The target is an HTH arsR-type domain-containing protein from Dermacoccaceae: MADVFAALGHPTRMRVMTECGRAVRSTSQLQRSCAPISLPGMRKHLQVLEDAGLLRRTKVGRTVWCSAVPGSTDAAADYLLRLQSFWTDQLDSLANSLEK

The starting design is an 88-residue minibinder: LREEFKYLQELFKEFEKAFKKIKFIVNYNKDMVELAKKEFGEGSPEFKIELKRYKKAVKIRDEHEKIRERFLKLIEQYEEKIAEAENS

Predicted structure:
């Protein structure tokens, strides 16, 4: 749950997931399209995403192909749904404090 | 009064981070619906599952938009109250 939310906390990783949601991509394709970073830097981002269950890497020959894992954002969505009551409770409390 | 306003401002910063992620998840699930359609077809269980995910994400975003309006109104009310207290 928190791992998926944290993994999406970097603009490069968000861009990677956007590209992989549209088609299967190689590591080099992602490196060229997502940020001006080194190939080792891109591999670190891909590892974070794979560890969180958002991304699957598959080696075919010398090429590593990256694909989005279906349903992998469900825990993050559930967390965000639970935050709705947290936000409203905090706002209710602060509104009440203002009236005093 | 100023302590509560400072907390409200920090809370709004955290809300904005969450809202950005909700908007991303909506767009991501929209793309996954299209991918499932291309790979499995509109009649497939894979397409129907992705569509359900997308619709859930949209509802979460829409509810958070209402909450954002509450944040902005309350921030405005705190600003007015603080200005009144400082002018007294």

The site is mostly helical. Binder helix 1 runs from the target's L94 and W87, past its F5, L8, M14 and M17, to its R22. Binder helix 2 follows the target from about G71 to L98, meeting hydrophobic side chains and forming salt bridges with the target's D74, D78 and D92. Every structure and outcome here is computed, and none is measured. Mutations are all in the binder, and each mutant is made from and compared with the current lead, initially the starting design.

The first mutant is A18I/D31Y. Binder A18 only grazes target L80, L83 and W87, while binder D31 forms a salt bridge with target R22. The pair is predicted to be harmless but brings no gain, so it is not kept. The isoleucine rests on target L83 and W87, and the tyrosine lies against target T18 and G21 while hydrogen bonding to R22. Added packing may simply offset the lost charge pair.

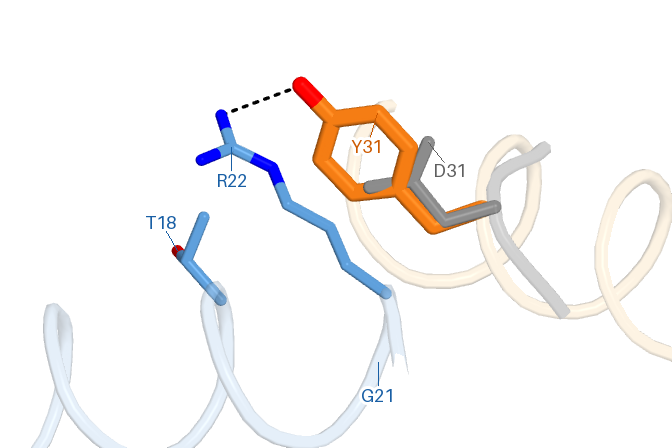
Binder D31Y beside target T18, G21 and R22, with the old side chain gray, the new one orange and target residues blue. Each close-up shows one of several predicted models, with close polar atoms joined by dashes; the text follows the consensus of the predictions, so the two can differ.

K56Y replaces a helix 2 lysine that pairs with the charge of target D78. It is computed to be neutral and is set aside. The tyrosine hydrogen bonds to target D78 and leans on its neighbors A77 and L81, probably an even exchange for the salt bridge.

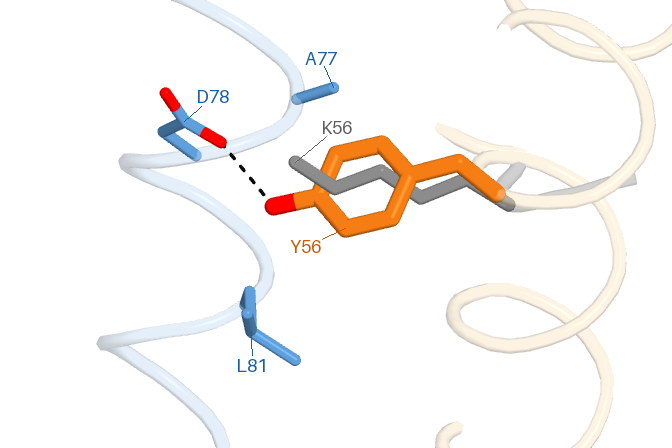
Binder K56Y with target A77, D78 and L81.

In mid helix 2, H64T shortens a histidine that contacts target Q84 and W87 and hydrogen bonds to the latter. In silico the mutant ties with the current lead, which stays. The threonine gives up target W87 but hydrogen bonds to target Q84, as does the backbone of binder I60. These bonds may compensate for the missing ring.

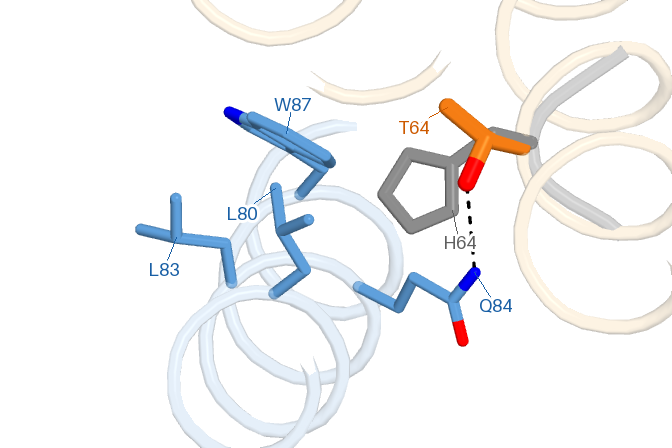
Binder H64T with target L80, L83, Q84 and W87.

F15L changes a helix 1 phenylalanine that sits against target W87. The swap is predicted to be harmless and is not carried forward. Leucine still reaches the tryptophan, although binder H64 loses its packing there. An aliphatic side chain apparently serves about as well as an aromatic one.

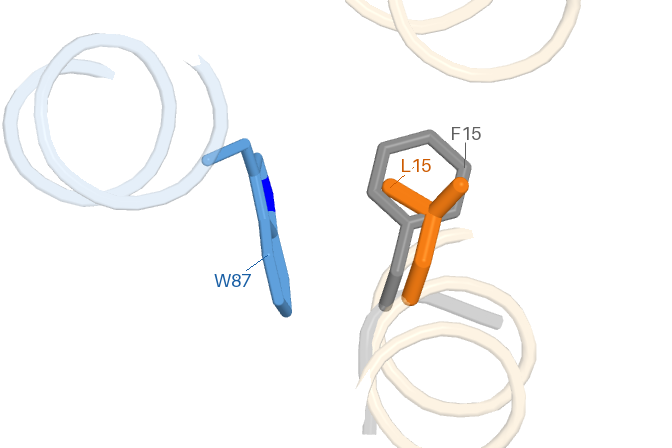
Binder F15L next to target W87.

Next door, E14L removes the charge of a glutamate that only brushes target W87. The computed effect is negligible, and the glutamate stays. Leucine makes equally marginal contact, so the extra hydrophobic surface seems to go unused.

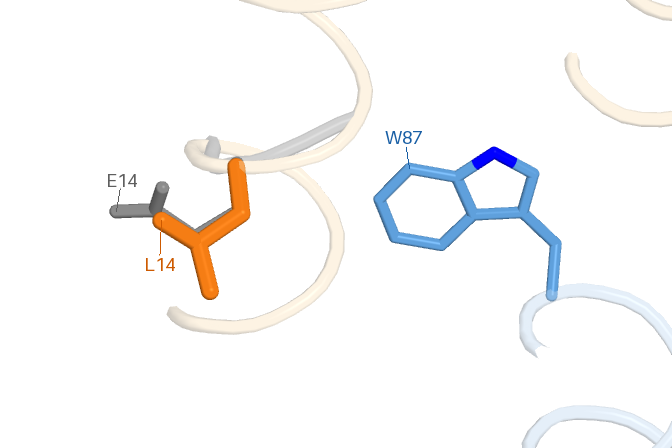
Binder E14L next to target W87.

F24W/E63R alters both helices. Binder F24 covers target L8, M14 and M17, and binder E63 lies against target Q84. This mutant neither outperforms nor underperforms in silico and is dropped. Both new side chains keep their predecessors' partners, with some shuffling of contacts nearby. The target's methionine-rich patch seems to have room for a larger ring, perhaps because methionine is flexible.

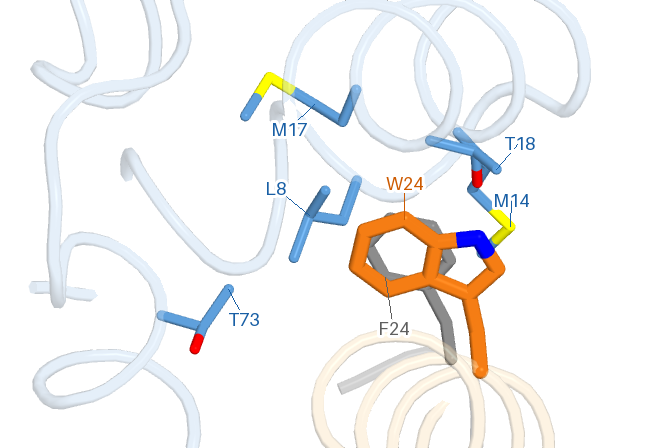
Binder F24W among target L8, M14, M17, T18 and T73.

Late in helix 1, L35Y enlarges a leucine that skims target G21 and R22. It is computed to be neutral, leaving the current lead in place. The tyrosine skims the same residues and target A23, and probably sits too far out to bury much of its ring.

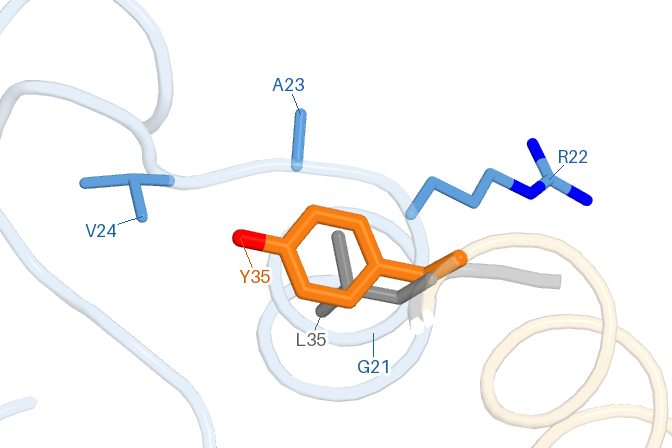
Binder L35Y near target G21, R22, A23 and V24.

L1F changes the binder's first residue, a loop leucine just within reach of target L98. The prediction is that it is harmless, with no advantage to keep. Phenylalanine does make fuller contact with target L98, but packing between two chain ends, which are often mobile, may be worth little.

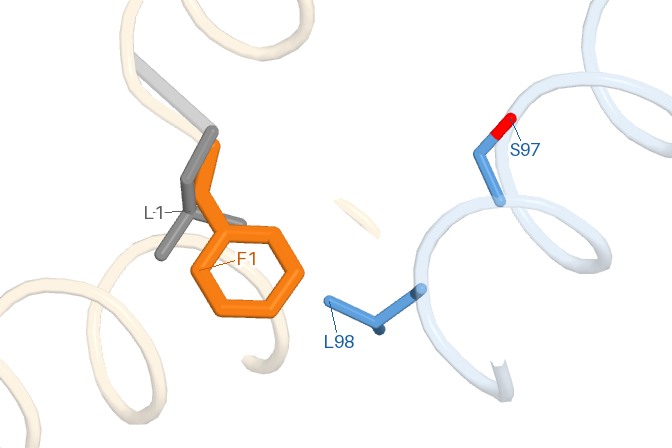
Binder L1F near target S97 and L98.

E63S/Y78R makes two changes in helix 2. Binder E63 touches target Q84, while binder Y78 lies on target L94 and L98 and hydrogen bonds to the L94 backbone. The mutant comes out level in silico and is not adopted. Serine nearly loses target Q84, and arginine retains only target L98. The contacts do not explain why these losses go unpunished, unless they contributed little to begin with.

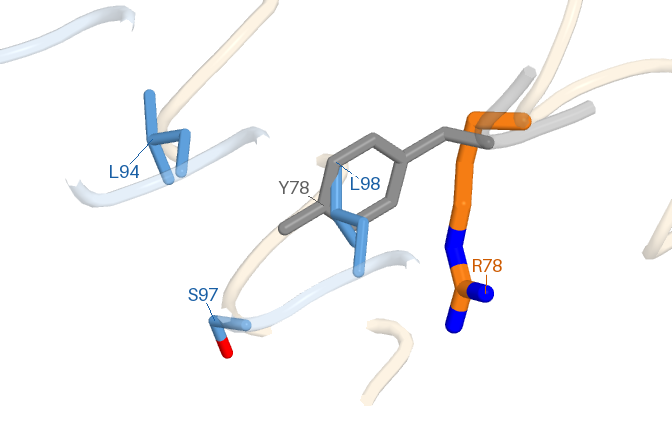
Binder Y78R with target L94, S97 and L98.

E14A/I25L makes two changes in helix 1. Binder E14 is at the fringe of target W87, and binder I25 loosely approaches target T73, A76, A77 and L80. This mutant outperforms the current lead by a wide margin in silico and takes its place. The alanine now settles against target W87 and the leucine against target T73. A closer fit may be responsible, and both new residues also suit a helix well, leucine more so than beta-branched isoleucine. Neither mutation is tested alone, so neither can claim the gain, though the neutral E14L suggests that removing the charge is not enough.

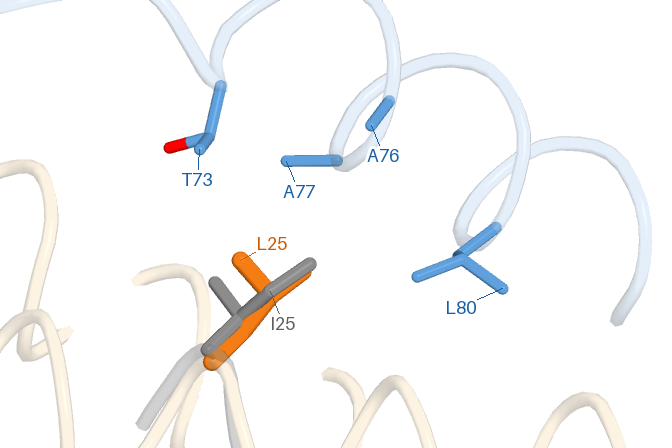
Binder I25L with target T73, A76, A77 and L80.

Y28K/Y78E puts charges in place of two tyrosines. In the current lead, binder Y28 contacts target M17, G21 and A68, and binder Y78 still holds target L94 and L98. The pair is computed to be strongly unfavorable and is discarded. Lysine touches only target T73, and glutamate keeps target L98 but loses both the packing and the hydrogen bond at L94. Since Y78R shed the same contacts without penalty, suspicion falls on losing the ring at binder position 28. However, glutamate carries the opposite charge to arginine and could also be at fault.

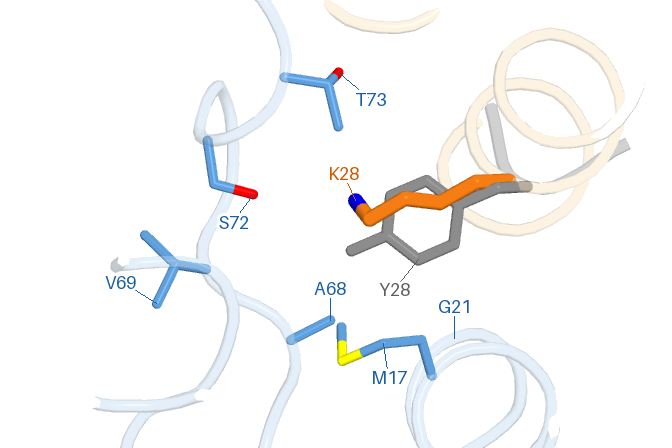
Binder Y28K among target M17, G21, A68 and T73.

K21V shortens a helix 1 lysine that rests on target F5. It is predicted to be helpful and joins E14A/I25L in the current lead. Valine contacts both target F5 and L8. Elsewhere, binder A18 gains target F5 and binder K56 gains target L81, while binder Y28, D31 and M32 each lose some packing. A compact nonpolar side chain probably suits this greasy patch better than a charged one, which is costly to shield from water.

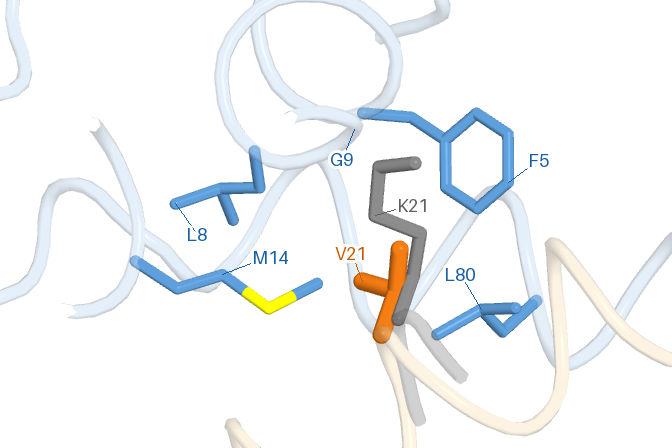
Binder K21V among target F5, L8, G9, M14 and L80.

K20A trims the adjacent lysine, which has only a glancing contact with target M14. This is computed to make no real difference, so the lysine stays. Alanine is just as peripheral, suggesting that the position lies mostly outside the interface.

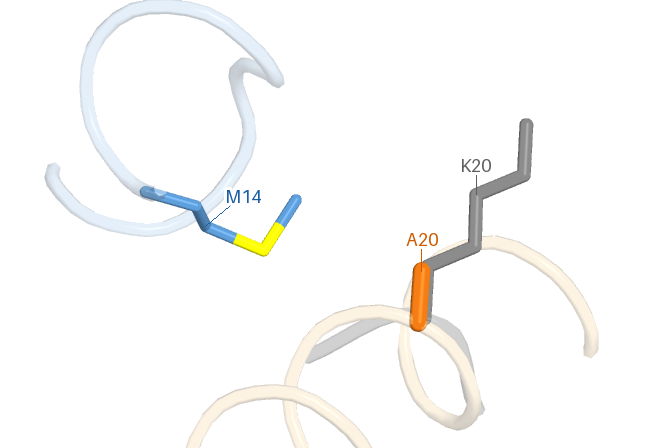
Binder K20A near target M14.

A14M/Y78W enlarges two binder residues, the alanine against target W87 and the tyrosine on target L94 and L98. In silico it matches the current lead without displacing it. Methionine keeps target W87, and the new tryptophan spans target L94, S97 and L98 but lacks the tyrosine's hydrogen bond. Broader packing may balance that loss, and binder position 14 apparently need not be tiny.

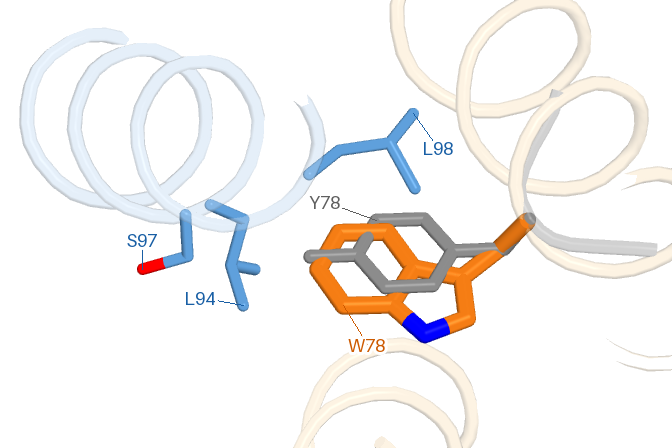
Binder Y78W with target L94, S97 and L98.

H64D puts an acid in place of the histidine that engages target Q84 and W87. It is predicted to be harmless but is not retained. Like threonine before it, aspartate leaves target W87 and hydrogen bonds to target Q84, again joined by the backbone of binder I60. A short polar partner for that glutamine seems an adequate substitute.

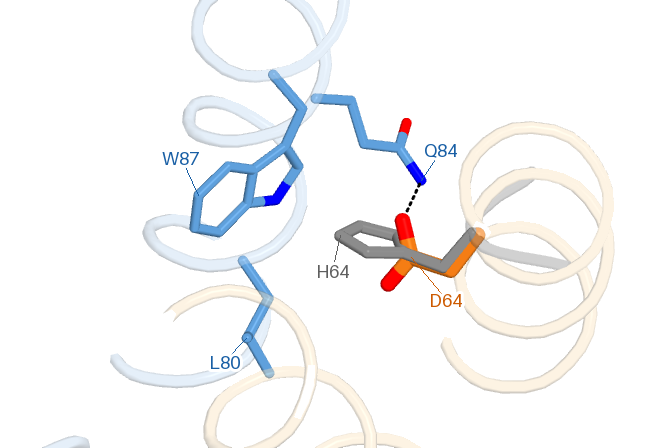
Binder H64D with target L80, Q84 and W87.

Toward the end of helix 2, Q77M replaces a glutamine that scarcely reaches target L98. The computed outcome is neutral, and the current lead stands. Methionine lies more fully against that leucine, but as with L1F, extra contact at the target's tip appears to add little.

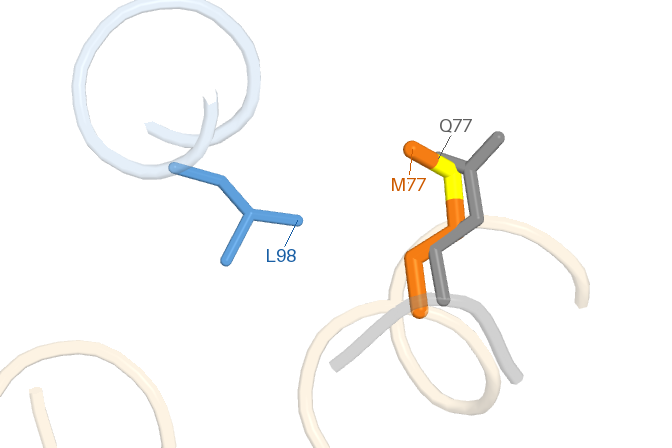
Binder Q77M next to target L98.

F24V/R70M changes the binder phenylalanine covering target L8, M14 and M17, and the binder arginine that lies on target L91 and forms a salt bridge with target D92. The combination is predicted to be very harmful and is rejected. Valine reaches only target M14, while methionine contacts target T88 and L91 but cannot make the salt bridge. Uncovering the hydrophobic patch, losing the charge pair, or both could explain the drop.

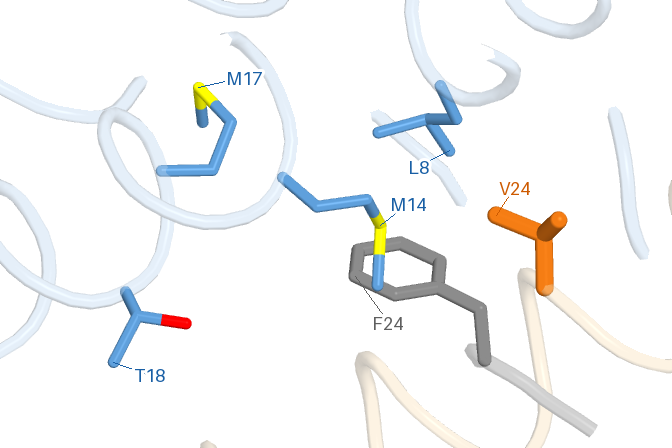
Binder F24V with target L8, M14, M17 and T18.

The best design overall carries E14A/K21V/I25L, far outperforms the starting design in silico, and has a confidently predicted interface: LREEFKYLQELFKAFEKAFKVIKFLVNYNKDMVELAKKEFGEGSPEFKIELKRYKKAVKIRDEHEKIRERFLKLIEQYEEKIAEAENS

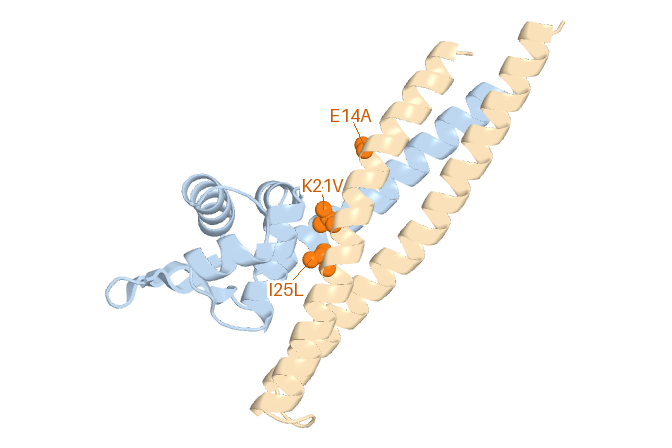
The final complex, with the target pale blue, the binder pale orange and the side chains changed by E14A/K21V/I25L as orange spheres.

For this target, the predictions favor close nonpolar packing along binder helix 1. The clearest single lesson is valine over lysine at binder position 21, facing target F5 and L8. Binder A14 and L25, against target W87 and T73, are favored as a pair. Aromatic rings look worth keeping at binder positions 24 and 28, around target M14 and M17, as does binder R70 opposite target D92, although that evidence comes from double mutants. Binder L11, I60, I67, F71 and L74 line the target from A77 to A95 with hydrophobic side chains, but are untested.

The predictions allow more freedom elsewhere in the binder: phenylalanine or leucine at position 15, a hydrogen-bonding side chain at 64, and varied residues at 63 and 78. They show no reward for extra hydrophobic surface at peripheral positions 1, 35 and 77. What they warn against is replacing both binder Y28 and Y78 with charged residues, or shrinking binder F24 while giving up the salt bridge made by binder R70.